# Nanobody substitutions against the ProP effector

The target is the ProP effector from Niveibacterium.

Target sequence: MFRAWQPLAIGVDKQLIALHPEFPVKALKTALLIHTRSLPYYRNMAKATQRFALDGSIAGEVTDQQRKYASEQIGEIQRKRAEARRAAEEAEKARKAEELRQQKLQLLVSKFGGDKT

Starting nanobody, numbered sequentially: QLQLVESGGGLVQAGGSMRLSCAASGSIIDYWMGWHRQAPGKQRELVAAIVDDGTNYEDSVKGRFTISRDNTKNTVYLQMNSLKVEDTAVYYCARLAKIIGPPEYWGQGTQVTVSS

A model of the two together, with the target as the first chain:
Amino acid sequence: MFRAWQPLAIGVDKQLIALHPEFPVKALKTALLIHTRSLPYYRNMAKATQRFALDGSIAGEVTDQQRKYASEQIGEIQRKRAEARRAAEEAEKARKAEELRQQKLQLLVSKFGGDKT
Amino acid sequence: QLQLVESGGGLVQAGGSMRLSCAASGSIIDYWMGWHRQAPGKQRELVAAIVDDGTNYEDSVKGRFTISRDNTKNTVYLQMNSLKVEDTAVYYCARLAKIIGPPEYWGQGTQVTVSS
Repeated sequence: MFRAWQPLAIGVDKQLIALHPEFPVKALKTALLIHTRSLPYYRNMAKATQRFALDGSIAGEVTDQQRKYASEQIGEIQRKRAEARRAAEEAEKARKAEELRQQKLQLLVSKFGGDKT
Repeated sequence: QLQLVESGGGLVQAGGSMRLSCAASGSIIDYWMGWHRQAPGKQRELVAAIVDDGTNYEDSVKGRFTISRDNTKNTVYLQMNSLKVEDTAVYYCARLAKIIGPPEYWGQGTQVTVSS
């Protein structure tokens, strides 16, 4: 049911607690925090109109404000991924520039070090 | 309606620490509470969330920030350690619905500025 990424109904945490008495309540609530902050969940929230109970029945609506919030969170996640990608590209450029500098230095050392006997 | 008042912001050097407080005018018991931040030119992002003792953090603040709450004072805290210049933002306290969803109530925000 979490893998379906459907917008969850109000009170789904209480349903999960009742269905899974073998799990600590804190663990279930933490899993819900993680699930509902994920990119796939936000993507469904941004385009959805309805919320669903655990049995798949319709149990509430997704408002325009809720869709807008989801879209904003998607934007920030994607911005951070783009920043990380640019930082990795710049780090790779710097690594390659340093390799080239060391190659040039090694060539100079072998050329002039060997000639200066 | 519910009012949320942030305090504790200000100027701090990189590597420093700061604790934000959020006083609620009503009960926060059973509500999902969160701290968001908005850096210049960016959207608000959820930084940390808490319900009971369950917590979740944005990846870039894990291990540095700790969200906590005092239900008897209707107050939520954000302890921020090892602050970085990129943590500079307006920090907003929010009360989410009784299940994860968009914030229903926002504070006015408190500025945190981290200088190098």

Every structure and effect on binding described here is computed rather than measured.

## Trial 1

In which direction does p.Gly54Leu + p.Ala97Pro push binding?

Prediction: Downward. Neither the start nor this CDR2 and CDR3 variant docks convincingly, so contacts offer no explanation. The start remains the template, the best design so far.

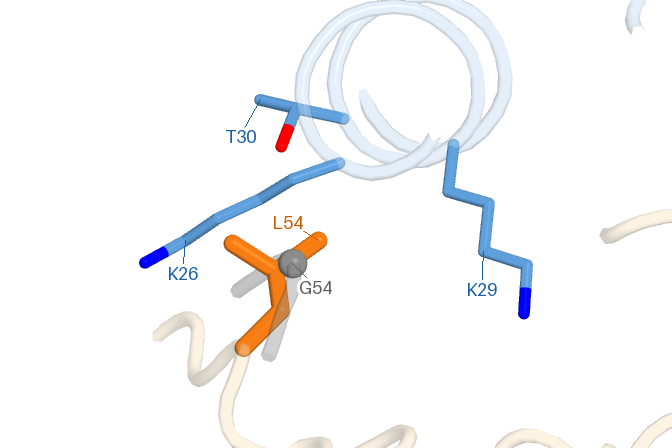
p.Gly54Leu, with the old residue gray, the new one orange, and target Lys26, Lys29 and Thr30 blue. The close-ups each come from a single predicted structure, whose polar contacts are dashed; some don't hold up in repeat predictions, and the text doesn't count them.

## Trial 2

Is the p.Trp32Phe + p.Asp53Tyr version a better binder than the template?

Prediction: No, a poorer one. CDR1 gets a smaller aromatic and CDR2 loses a charge, but without a reliable pose the cause is unknown.

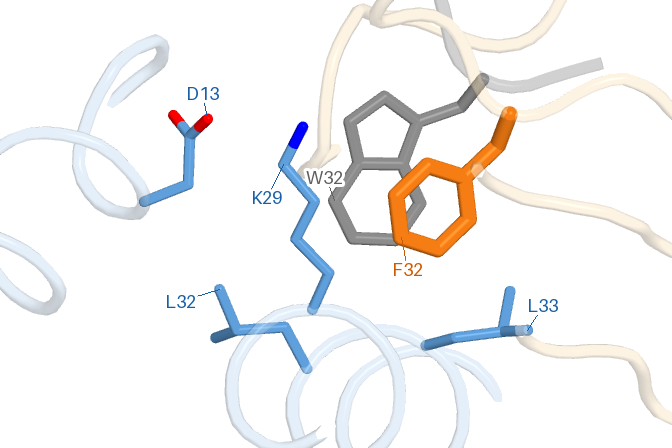
p.Trp32Phe with target Asp13, Lys29, Leu32 and Leu33.

## Trial 3

What verdict would you give p.Gly54Leu + p.Leu96Asp?

Prediction: Favourable; binding goes up. A defined pose emerges, with Leu54 against target Lys26 and Asp96 in CDR3 forming a salt bridge with target Arg37. Charge pairing may anchor the loop, though neither substitution is tested alone. Both enter the template.

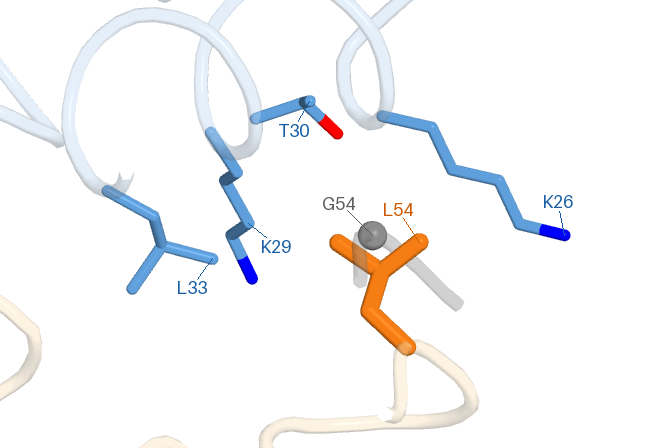
p.Gly54Leu with target Lys26, Lys29, Thr30 and Leu33.

## Trial 4

Is p.Glu58Thr + p.Pro102Gln expected to enhance or reduce affinity?

Prediction: To reduce it. Position 58 trades its salt bridge with target Lys80 for a hydrogen bond. Gln102 still touches target Met45 and Tyr69 but loses proline's packing and backbone hydrogen bond with target Gln66. Either substitution could be responsible.

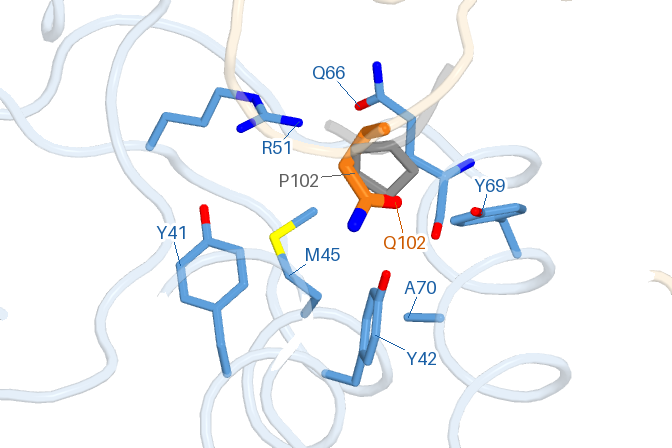
p.Pro102Gln with target Met45, Gln66 and Tyr69.

## Trial 5

Is binding lower or higher after p.Asp96Ala + p.Lys98Leu?

Prediction: Lower, and the pose becomes uncertain. Removing Lys98 should ease repulsion from target Lys14, but losing Asp96's salt bridge to target Arg37 may outweigh that.

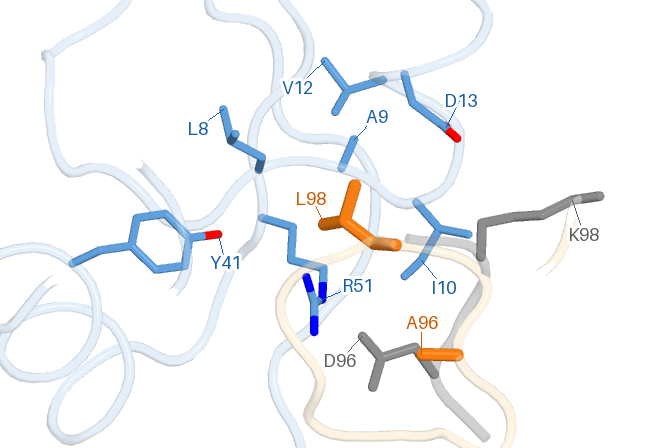
p.Asp96Ala + p.Lys98Leu with target Ile10, Asp13 and Arg51.

## Trial 6

Which way does p.Asp52Pro + p.Ile100Arg push binding?

Prediction: Sharply downward, leaving no dependable pose. In the template, Asp52 pairs with target Lys29, and Ile100 lies against target Leu8, Val12 and Thr36. Losing a salt bridge and putting charge into a largely nonpolar patch could both hurt.

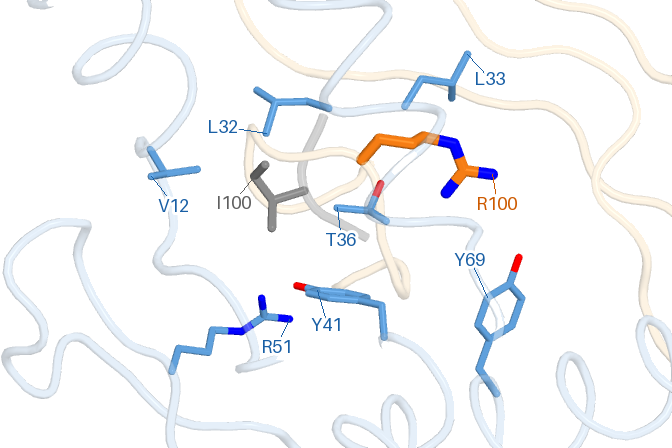
p.Ile100Arg with target Val12, Leu32 and Thr36.

## Trial 7

Does the p.Ala97Met version bind better than the template?

Prediction: No, it binds less well. Methionine keeps alanine's contact with target Ile10 and reaches target Arg51, but binder Trp32 and Ile99 lose contacts with target Arg37. The extra bulk may displace CDR3.

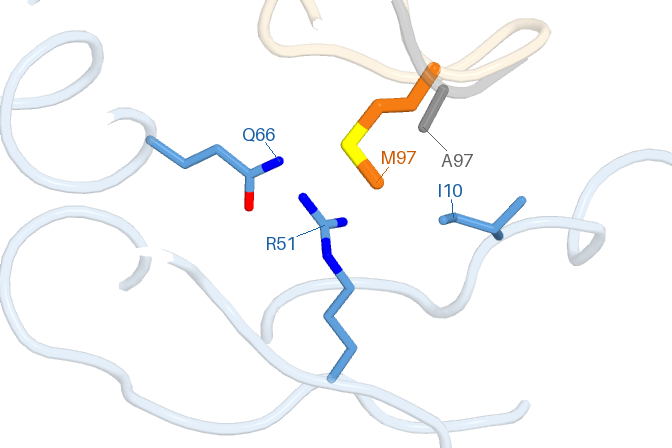
p.Ala97Met with target Ile10, Arg51 and Gln66.

## Trial 8

What is your verdict on p.Gly101Ala?

Prediction: Unfavourable; binding goes down. Glycine's backbone hydrogen-bonds to target Arg51, whereas alanine only grazes target Arg37 and Arg51. Neighbouring Pro102 also loses its hydrogen bond to target Gln66, suggesting that even a methyl group disturbs this stretch.

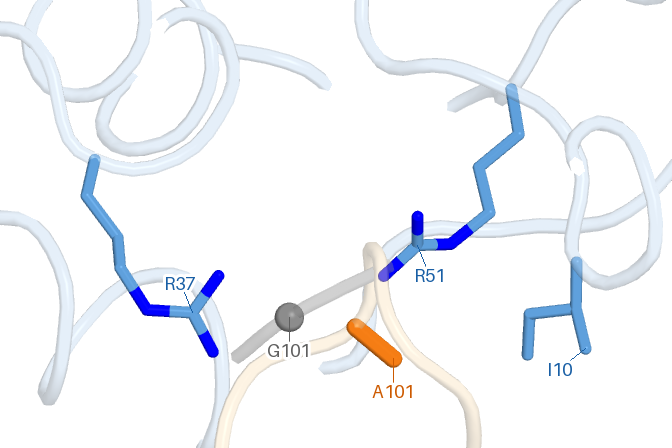
p.Gly101Ala with target Ile10, Arg37 and Arg51.

## Trial 9

Is p.Asp53Gln expected to be affinity-enhancing or affinity-reducing?

Prediction: Reducing. Aspartate forms a salt bridge with target Lys26, while neutral glutamine finds no lasting partner, apparently leaving the loss uncompensated.

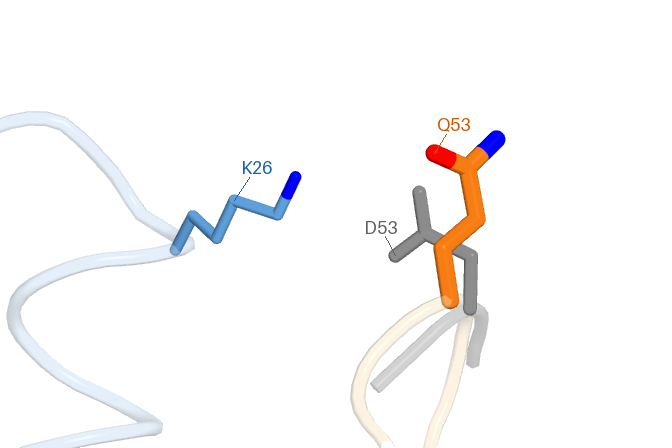
p.Asp53Gln with target Lys26.

## Trial 10

Is binding lower or higher after p.Glu104Arg?

Prediction: Much lower, with no credible pose. Glu104 only brushes target Ile10, Gln65 and Gln66, so its contacts do not explain why reversing the charge costs so much.

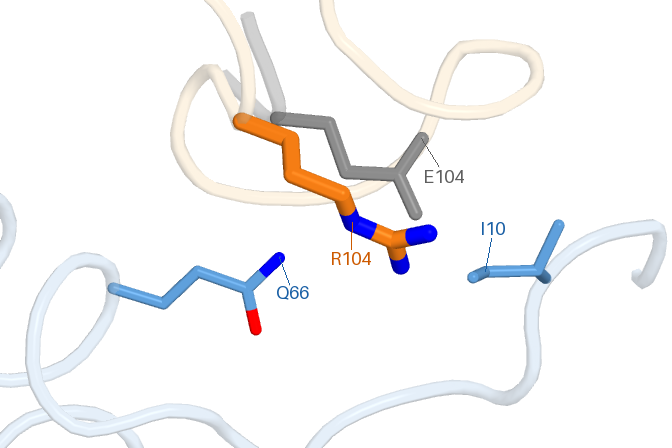
p.Glu104Arg with target Ile10 and Gln66.

## Trial 11

In which direction does p.Asp53Trp push binding?

Prediction: Upward. Tryptophan gives up the salt bridge to target Lys26, instead lying against target Lys26 and Lys29 and hydrogen-bonding to target Thr30. Binder Asp52 and Leu54 lose their contacts with those lysines. A broad ring covering the lysines' hydrocarbon stems plausibly compensates where glutamine cannot. Trp53 joins the template.

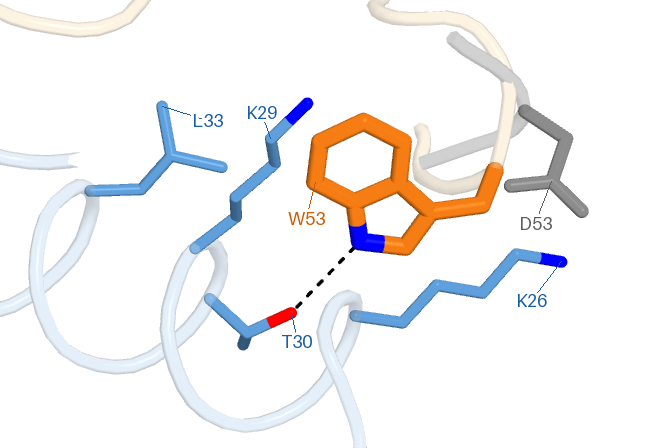
p.Asp53Trp with target Lys26, Lys29, Thr30 and Leu33.

## Trial 12

Is the p.Ile99Val version a better binder than the template?

Prediction: No, a far poorer one. Ile99 nestles against target Lys29, Leu32 and Leu33, with a backbone hydrogen bond to target Arg37. Valine, just one carbon smaller, yields no reliable pose, suggesting that this patch needs filling closely.

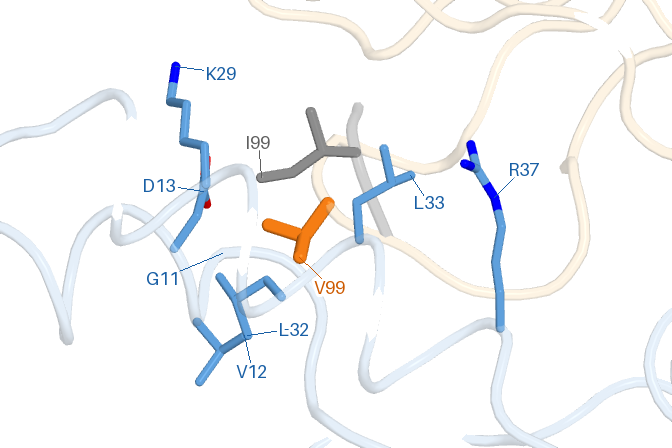
p.Ile99Val with target Lys29, Leu32, Leu33 and Arg37.

## Trial 13

What verdict would you give p.Ala97Pro?

Prediction: Highly favourable; binding rises greatly. Proline touches target Ile10 as alanine does, but binder Ile100 and Pro102 gain backbone hydrogen bonds to target Thr36 and Gln66, respectively. The ring may hold CDR3 in a fitting shape. Its different showing in trial 1, without Asp96 or Trp53, suggests that context matters. Pro97 joins the template.

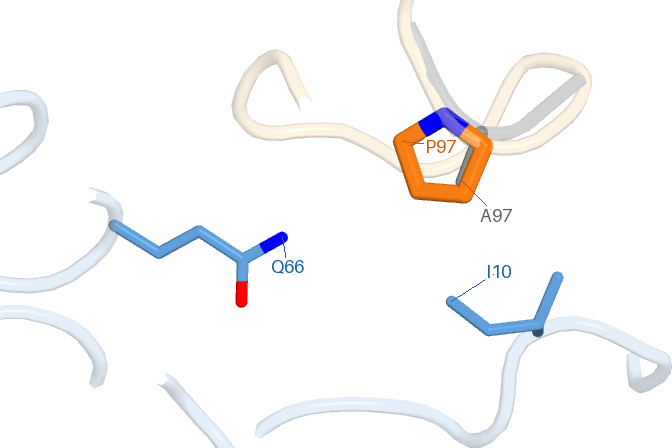
p.Ala97Pro with target Ile10 and Gln66.

## Trial 14

Is p.Pro97Ala + p.Ile99Ala expected to enhance or reduce affinity?

Prediction: To reduce it greatly, with no settled pose. The pair undoes the previous gain and trims the side chain that meets target Leu32 and Leu33, so both may contribute.

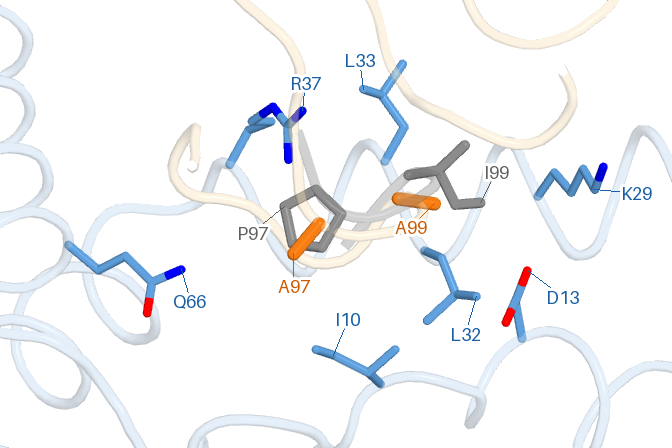
p.Pro97Ala + p.Ile99Ala with target Ile10, Leu32 and Leu33.

## Trial 15

Is binding lower or higher after p.Pro97Ile?

Prediction: Much lower. Isoleucine still meets target Ile10, but framework His36 loses its hydrogen bond to target Tyr69, and binder Gln43 and Arg44 lose contacts with target Glu72. Since alanine and methionine also touch Ile10, proline's advantage probably lies in backbone shape.

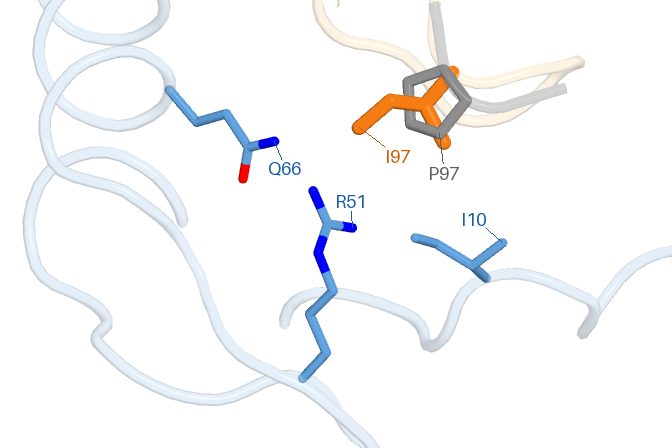
p.Pro97Ile with target Ile10, Arg51 and Gln66.

## Trial 16

Which way does p.Pro103Lys push binding?

Prediction: Steeply downward, and the docking becomes uncertain. Pro103 rests on target Tyr69, and a flexible, charged lysine probably sacrifices both that fit and loop stiffness.

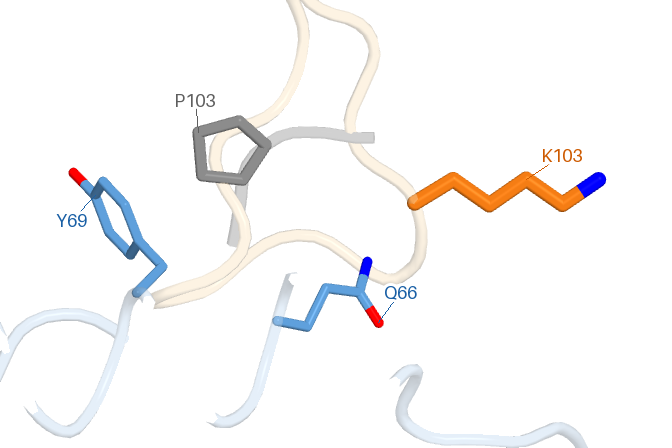
p.Pro103Lys laid onto the template's pose, with target Gln66 and Tyr69.

## Trial 17

Does the p.Glu58Gln + p.Ile99Glu version bind better than the template?

Prediction: No, far worse, with no trustworthy pose. Gln58 cannot keep the salt bridge to target Lys80, and Glu99 would bring charge against target Leu32 and Leu33. Their separate costs are unknown.

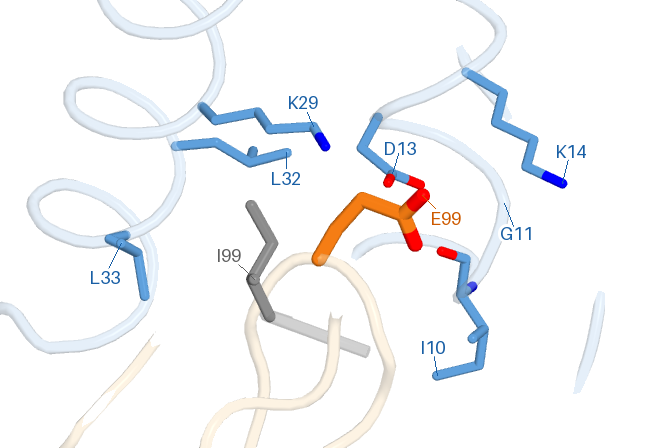
p.Ile99Glu laid onto the template's pose, with target Asp13, Leu32 and Leu33.

## Trial 18

What is your verdict on p.Ile99Ala?

Prediction: Very unfavourable; binding falls sharply. Alanine loses isoleucine's contacts with target Lys29, Leu32, Leu33 and Arg37, merely skimming target Asp13. Binder Trp32 and Trp53 lose contacts too, so Ile99 appears to help seat the other loops.

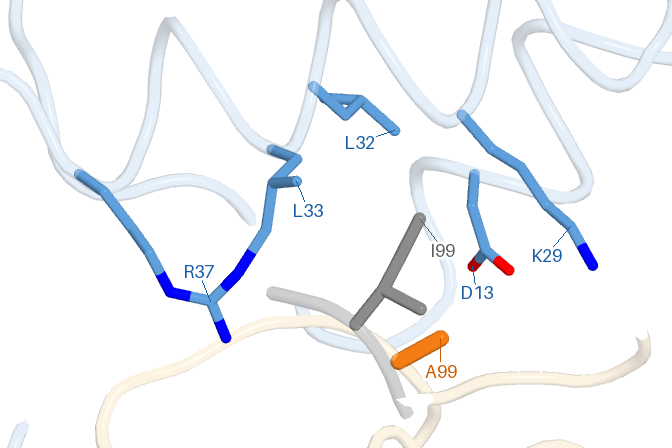
p.Ile99Ala with target Asp13, Lys29, Leu32 and Leu33.

## The overall best design

The trial 13 design, p.Asp53Trp + p.Gly54Leu + p.Leu96Asp + p.Ala97Pro, is predicted to bind far better than the start, with a well-defined interface.

Final sequence: QLQLVESGGGLVQAGGSMRLSCAASGSIIDYWMGWHRQAPGKQRELVAAIVDWLTNYEDSVKGRFTISRDNTKNTVYLQMNSLKVEDTAVYYCARDPKIIGPPEYWGQGTQVTVSS

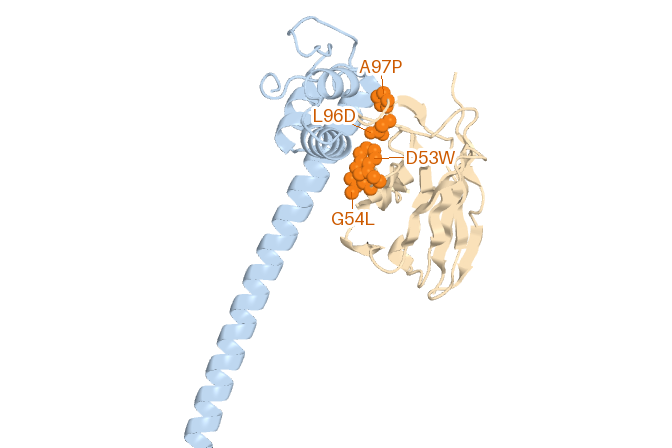
The final complex, with the target pale blue, the binder pale orange and the substituted side chains as orange spheres.

## What this target wants

The predictions favour an interface built around a firmly shaped CDR3: an acid at 96 facing target Arg37, proline at 97, and isoleucines at 99 and 100 covering target Ile10, Leu32 and Leu33. Gly101 offers its backbone to target Arg51, while Pro102 and Pro103 rest on target Tyr69.

Outside CDR3, they favour tryptophan at 53 against target Lys26 and Lys29, and possibly an acid at 58 for target Lys80. Binder Trp32 covers target Leu33 and Arg37, and the framework adds contacts with target Tyr69 and Glu72. Positions 32, 58, 96 and 100 change only in paired substitutions, so their preferences are less certain, and Leu54 has no demonstrated benefit of its own.

The predictions argue against shrinking Ile99, placing methionine or isoleucine at 97, enlarging Gly101, using glutamine at 53, adding charge at the nonpolar CDR3 contacts, or reversing the charge of Glu104.